# Designing a nanobody against sheep beta-lactoglobulin

How can a binder cover nonpolar side chains that lie among charged ones, when burying a charge without a partner costs energy? This site on beta-lactoglobulin-1/B, a whey protein of sheep (Ovis aries), poses that problem along a helix, a neighbouring strand and the loops around them.

The target sequence: IIVTQTMKGLDIQKVAGTWHSLAMAASDISLLDAQSAPLRVYVEELKPTPEGNLEILLQKWENGECAQKKIIAEKTKIPAVFKIDALNENKVLVLDTDYKKYLLFCMENSAEPEQSLACQCLVRTPEVDNEALEKFDKALKALPMHIRLAFNPTQLEGQCHV

The starting nanobody: QVQLQESGGGLVQPGGSLRLSCAASGFTFSNTDMYWVRQAPEKGLEWVSTIFSFSGTKYYKDSVKGRFTVSRDNAKNTLYLQMNSLKPEDAAQYYCARIDRDPGTGKLNLYRGQGTQVTVSS

Modelled complex:
Amino acid sequence: IIVTQTMKGLDIQKVAGTWHSLAMAASDISLLDAQSAPLRVYVEELKPTPEGNLEILLQKWENGECAQKKIIAEKTKIPAVFKIDALNENKVLVLDTDYKKYLLFCMENSAEPEQSLACQCLVRTPEVDNEALEKFDKALKALPMHIRLAFNPTQLEGQCHV
Amino acid sequence: QVQLQESGGGLVQPGGSLRLSCAASGFTFSNTDMYWVRQAPEKGLEWVSTIFSFSGTKYYKDSVKGRFTVSRDNAKNTLYLQMNSLKPEDAAQYYCARIDRDPGTGKLNLYRGQGTQVTVSS
């Protein structure tokens, strides 16, 4: 596990609702470089379940089309850590959130953590949030990142961003 | 027009040092994340180092950590790579680079200069 700092005291029910992928970073350029790159995914909504699991609604380019996808993240004993089986990843980790403006998360595959790490800065409104981007950059400082992407407001509401 | 021009390569003995420079023009250098990549003969392009704009956070390929230092001078639009304790494995054409995003597809392309050759031999 490369991501060792996760949000203490996370209340997953409070992350419900609309989110936008403002920025992305990855441990390998190939995870994000193509339109259809494995972890080039655009979050639309987070839907906690009553059991404490997390449904992640996102868009991803597949076969030349912008596809809608749903990932089920299963709770673990650690509130900020979830198990998934999607995108060739097995963990989702919530690093930090204020629930109302921003949320930072990472995905990794425990078998290949340095080759599978991808993180995102999510925002509630389709606007550039420099404070959230600063928090994102600070959180990435200890992680083995190779590349970072950010999106402007017009892109944040577009289908499969671009 | 975006331009990147690398310089500072040469021949050194193992354990030697070189300082590469990359002169940038045609874009706002200070707000652009910058990269060093390298390519040995008949091998693919290999990532070496990243330096973020604004924060200046630096990242390195494991095999060069502790030996290479990336830096930038935003006032001079110049990217640097200080290479110490050079090994034969470090011999390659070195490129500075930025990431361009295709406006239609969003595909990332690595825009790089012509490169500068680093040769390490005993």

Every verdict on binding here comes from scoring a predicted interface, so structures and outcomes alike are computed, not measured. Residues are numbered sequentially along each chain, without an antibody numbering scheme. Each mutant is made from the baseline, the best design so far, and is compared with it.

1. What happens if the binder takes D to N at position 33, T to D at position 50 and T to N at position 57? Its D33, in CDR1, forms a salt bridge with target R148, while in CDR2, T50 hydrogen-bonds to the backbone of target H146 and T57 rests against target K141. The mutant scores far below the baseline and is dropped. It has no reliable docked position; losing the salt bridge or burying a new carboxylate could be responsible.

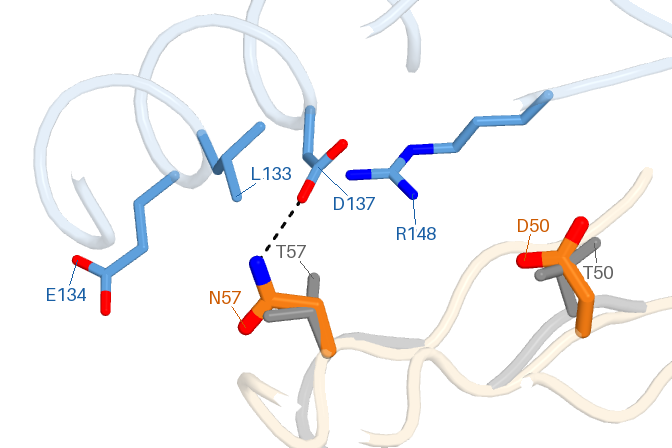
T to N at position 57 and T to D at position 50, with the old binder overlaid on the new pose, old side chains gray, new ones orange, and target L133, E134, D137 and R148 blue. In every panel, a dashed line is a polar contact in that particular model; the description keeps to bonds found in a majority of the models.

2. How does CDR2 respond to F to W at position 52 and F to L at position 54? Binder F52 lies against target R148, and F54 has no lasting contact. The modelled interface improves, and this becomes the baseline. W52 keeps target R148 and also reaches A25, D137, L140 and M145, while L54 finds no steady partner. The larger indole ring probably supplies the gain, although the changes are not tested separately.

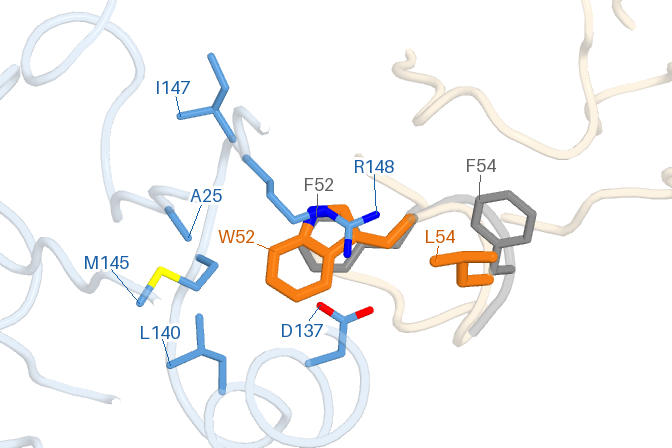
F to W at position 52 and F to L at position 54, with target A25, D137, L140, M145 and R148.

3. What about R to I at position 101 and G to D at position 106, in CDR3? Binder R101 touches target F151 and hydrogen-bonds to the A150 backbone, but sits near the likewise positive target R40, to which the binder's G106 backbone bonds. The pair ranks far lower and is discarded. I101 meets target L149 and F151, and D106 adds a salt bridge to target R40 and hydrogen bonds to Y42 and W61. These apparent gains do not explain the result. The cost of stripping water from aspartate may matter, as may a lost backbone bond between binder L108 and target D33.

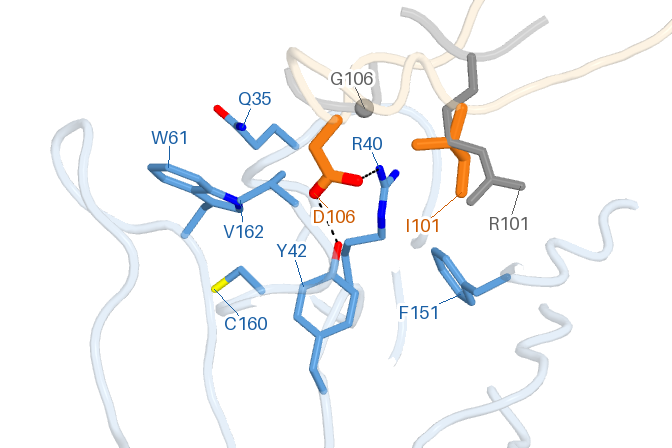
G to D at position 106 and R to I at position 101, with target R40, Y42, W61 and F151.

4. What follows from S to D at position 55 and Y to F at position 59? Binder S55 hydrogen-bonds to target D137; Y59 bonds to the target's L140 backbone and leans on M145. The combination is predicted to be severely damaging, so the baseline stands. D55 puts a negative charge beside target D137, and F59 touches target L140, K141 and M145 but lacks the bonding hydroxyl. Either defect could contribute.

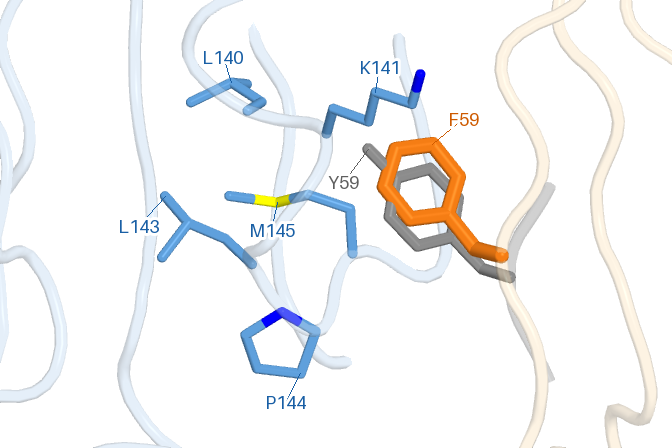
Y to F at position 59, with target L140, K141 and M145.

5. How do W to M at position 52 and G to N at position 104 fare? Binder W52 spans target A25, D137, L140, M145 and R148, whereas G104, in CDR3, only grazes target V162. The modelled interface deteriorates sharply, and neither change is kept. The docking is too uncertain to read, but flexible methionine may be a poor substitute for a broad ring, or the loop may need glycine's freedom.

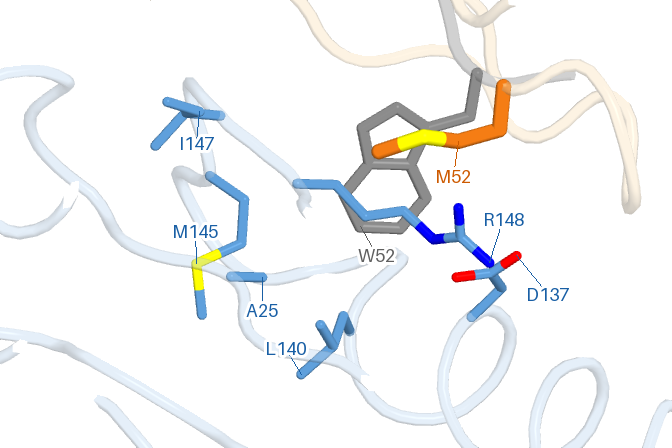
W to M at position 52, with target A25, L140, M145 and R148.

6. What if W to F at position 52 accompanies T to I at position 105? The tryptophan covers the patch around target M145, and binder T105 hydrogen-bonds through its backbone to target Q35. This mutant ranks far lower and is set aside. No dependable pose emerges. Giving up the indole's reach is a plausible cause, though the CDR3 isoleucine may share the blame.

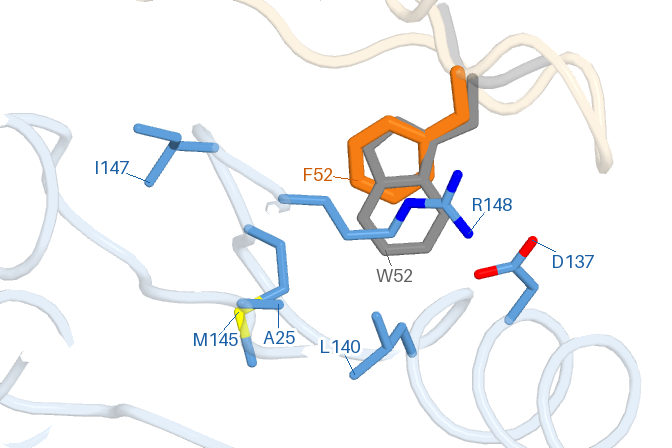
W to F at position 52, with target A25, L140, M145 and R148.

7. Where do L to F at position 54 and T to I at position 57 lead? Binder L54 has no regular partner, and T57 touches target K141. The pair is predicted to be tolerated, scoring about level, and the baseline stays. F54 remains unengaged, I57 touches target D137 as well as K141, and binder S53 gains hydrogen bonds to target R148. The extra contacts bring no clear benefit.

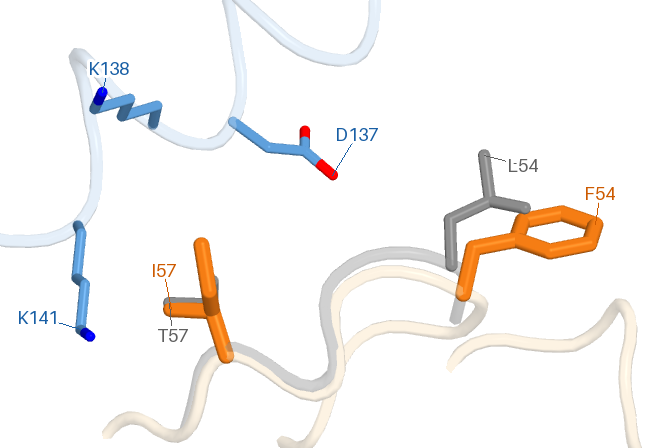
T to I at position 57 and L to F at position 54, with target D137, K138 and K141.

8. What comes of T to Y at position 32, S to T at position 55 and T to I at position 57? Binder T32, in CDR1, makes no steady contact, S55 bonds to target D137, and T57 meets target K141. The trio scores far below the baseline and is rejected. The model cannot place it confidently, leaving the cause unclear; two branched replacements close together might strain CDR2 in this background.

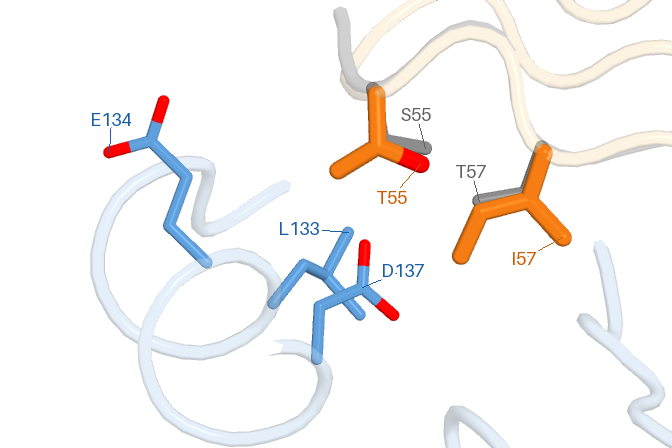
S to T at position 55 and T to I at position 57, with the old binder overlaid on the new pose beside target L133, E134 and D137.

9. How does T to I at position 57 combine with R to I at position 101? Binder T57 contacts target K141, while R101 contacts target A150 and F151 and lies near R40. The mutant ranks slightly higher and becomes the baseline. I57 adds contact with target D137, and I101 retains target F151 while losing the bond to A150. Relief from repulsion by target R40 may outweigh that loss. The result also points to D106 as the likelier culprit in mutant 3.

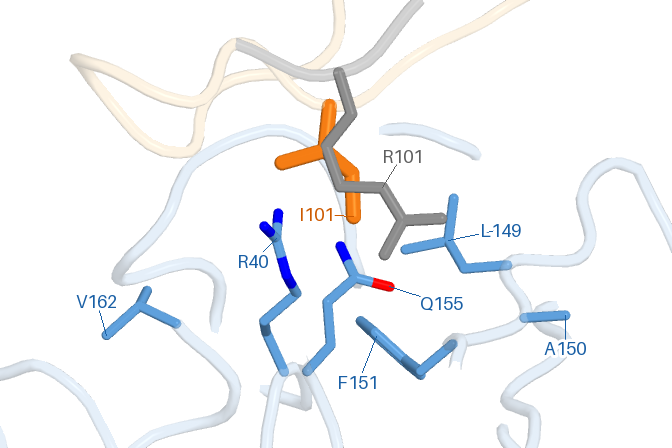
R to I at position 101, with target R40, L149, A150 and F151.

10. What is the effect of I to T at position 57 with N to T at position 109? Binder I57 lies against target D137 and K141; N109, in CDR3, has no stable contact. The ranking is essentially unchanged, and the baseline is retained. T57 keeps only target K141, T109 finds no partner, and binder Y35 gains a bond to the target's R148 backbone. Position 57 seems to accept either branched residue.

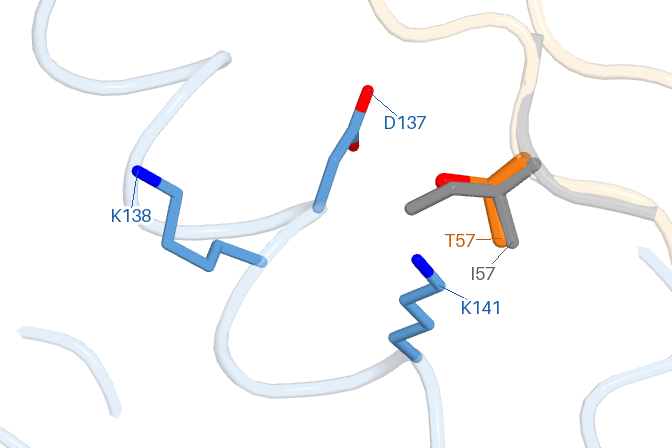
I to T at position 57, with target D137, K138 and K141.

11. What about Y to G at position 35, T to V at position 50 and T to Q at position 105? Binder Y35, in CDR1, rests on target I147, T50 bonds to the target's H146 backbone, and T105 brushes target Q35. Together they are predicted to be highly damaging and are dropped. No trustworthy pose results. Glycine removes a ring and valine a hydroxyl, so the hold on the target strand plausibly suffers.

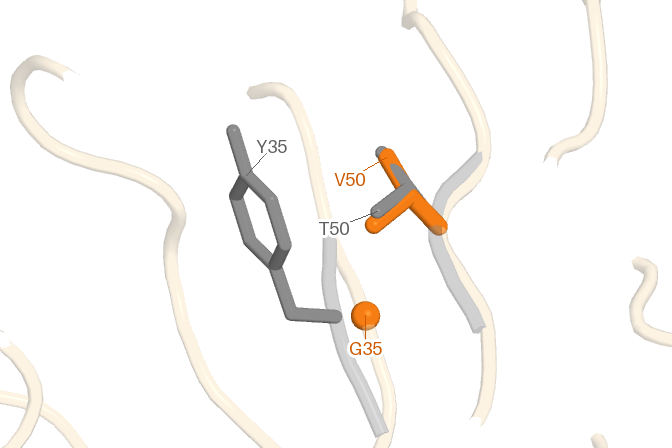
Y to G at position 35 and T to V at position 50, with the old binder overlaid on the new pose and no target residue near enough to draw.

12. How do S to T at position 55 and N to V at position 109 compare with the baseline? Binder S55 touches and hydrogen-bonds to target D137, while N109 lacks a steady partner. The mutant scores about the same and is not adopted. T55 preserves the bond and adds target E134, binder L54 settles against target L133 and E134, and V109 stays unengaged. Keeping the hydroxyl probably makes the exchange tolerable here.

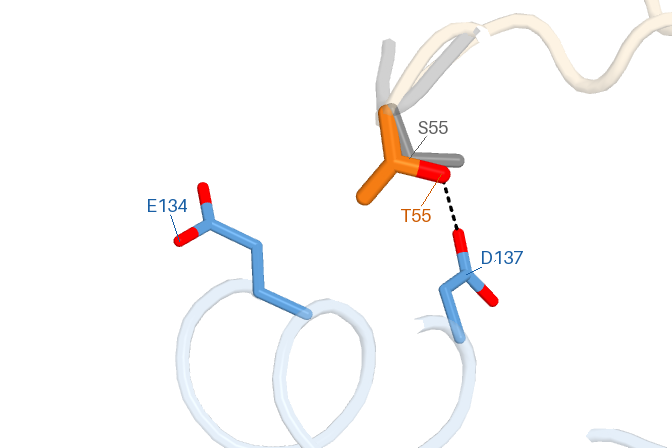
S to T at position 55, with target E134 and D137.

13. What if T to Y at position 32 joins S to T at position 55 and N to V at position 109? Of the old binder residues, only S55 has a steady partner, target D137. The modelled interface improves slightly, and all three changes enter the baseline. T55 and L54 gain the same helix contacts as in mutant 12. Only Y32 separates the two mutants, yet it has no lasting target contact, so contacts do not explain the gain. All the changes of mutant 8 are now present, alongside I101 and V109, which suggests that their effect depends on context.

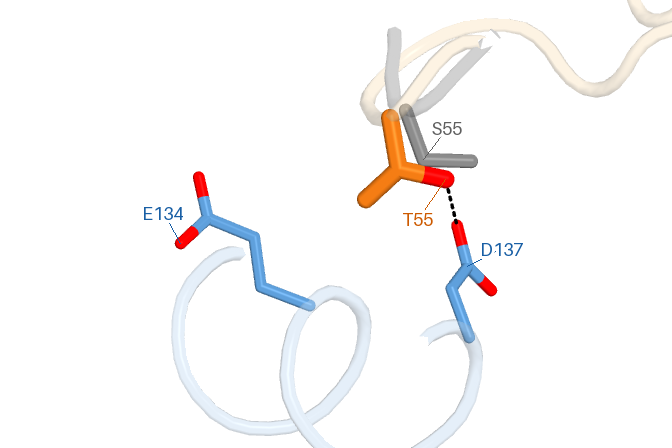
S to T at position 55, beside target E134 and D137.

14. What results from Y to M at position 35, W to Y at position 52 and I to L at position 99? Binder Y35 and CDR3's I99 both touch target I147, Y35 bonds to the target's R148 backbone, and W52 bridges helix and strand. The mutant ranks far lower, leaving the baseline in place. L99 keeps its contact, but M35 disengages, Y52 retains only target D137 and R148, and binder T50 loses its bond to target H146. Reduced nonpolar coverage and lost strand bonds probably both matter.

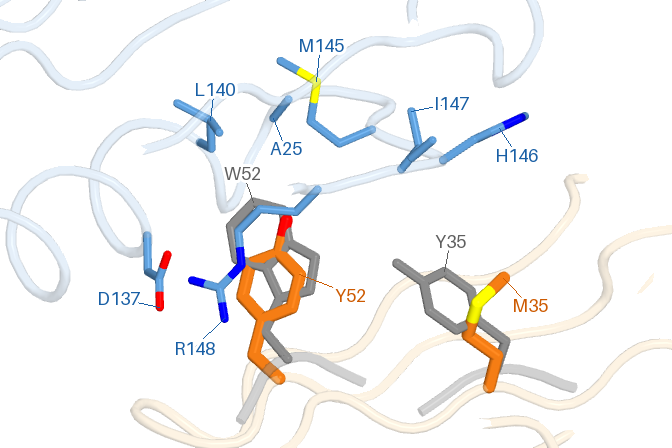
W to Y at position 52 and Y to M at position 35, with target D137, M145, H146, I147 and R148.

15. How does the binder take W to H at position 52 and T to N at position 55? Its W52 covers the patch around target L140 and M145, and its T55 touches target E134 and bonds to D137. The pair scores far below the baseline and is discarded. Its placement is unreliable, but the smaller, more polar histidine is unlikely to replace the indole's packing, and asparagine may not reproduce the hydroxyl's bond.

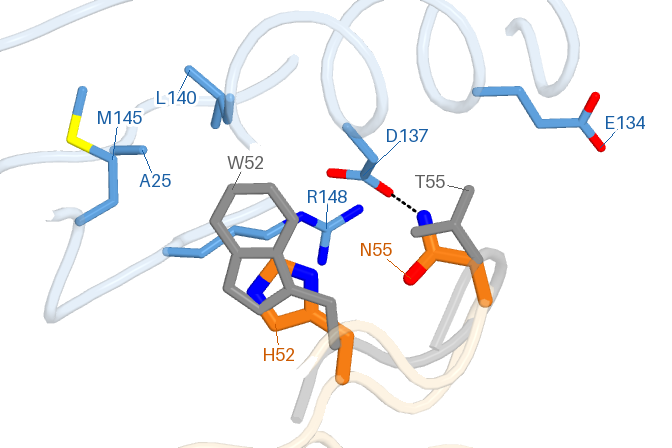
W to H at position 52 and T to N at position 55, with target E134, D137, L140 and M145.

16. What happens with Y to W at position 35, I to Q at position 57 and Y to W at position 59? Binder Y35 and Y59 bond to the target backbone at R148 and L140 respectively, and I57 touches target D137 and K141. The modelled interface deteriorates greatly, and the baseline holds. W35 reaches target I29, W59 reaches target L143, and Q57 bonds to the target backbone at D137 and K138. However, both tyrosine bonds vanish, as does that of binder T50, and W52 loses target A25 and M145. The bulkier rings may push their neighbours out of position.

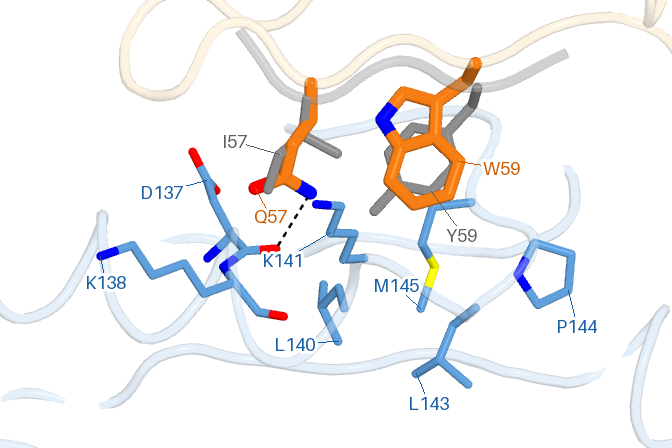
Y to W at position 59 and I to Q at position 57, with target D137, K138, L140, L143 and M145.

The best design is mutant 13, which ranks far higher than the start and has a confidently predicted interface. It carries Y32, W52, L54, T55, I57, I101 and V109.

Its sequence: QVQLQESGGGLVQPGGSLRLSCAASGFTFSNYDMYWVRQAPEKGLEWVSTIWSLTGIKYYKDSVKGRFTVSRDNAKNTLYLQMNSLKPEDAAQYYCARIDIDPGTGKLVLYRGQGTQVTVSS

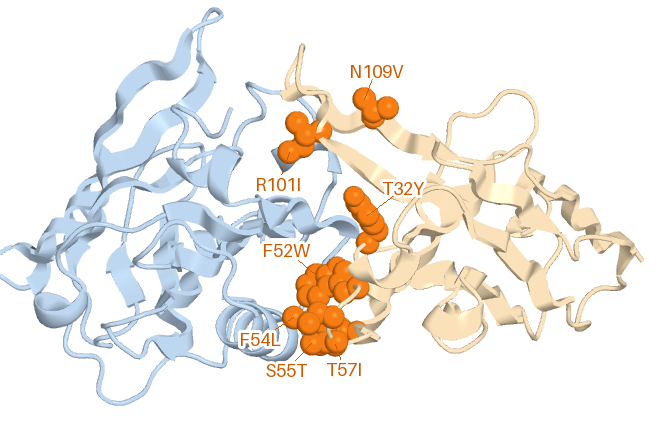
The final complex, with the target pale blue, the binder pale orange and side chains that differ from the start as orange spheres.

The predictions favor a binder with tryptophan at position 52, covering target A25, L140 and M145 along with D137 and R148. Around it they favor hydroxyl-bearing residues: binder Y35, T50 and Y59 for the target backbone at R148, H146 and L140, and serine or threonine at 55 for target D137. The best designs also keep binder D33 paired with target R148, and the backbones of binder G106 and L108 bonded to target R40 and D33. Isoleucine at 101 appears to suit target L149 and F151, while position 57 accepts isoleucine or threonine.

The predictions disfavor mutants with a smaller residue at 52, an aspartate at 50, 55 or 106, or a replacement for the tyrosine at 35 or 59. Each of those changes comes with others, so individual blame remains an inference. Overall, the modelling favors adding packing while preserving the bonds made by the binder's hydroxyl groups, and extra contacts alone do not ensure a higher rank.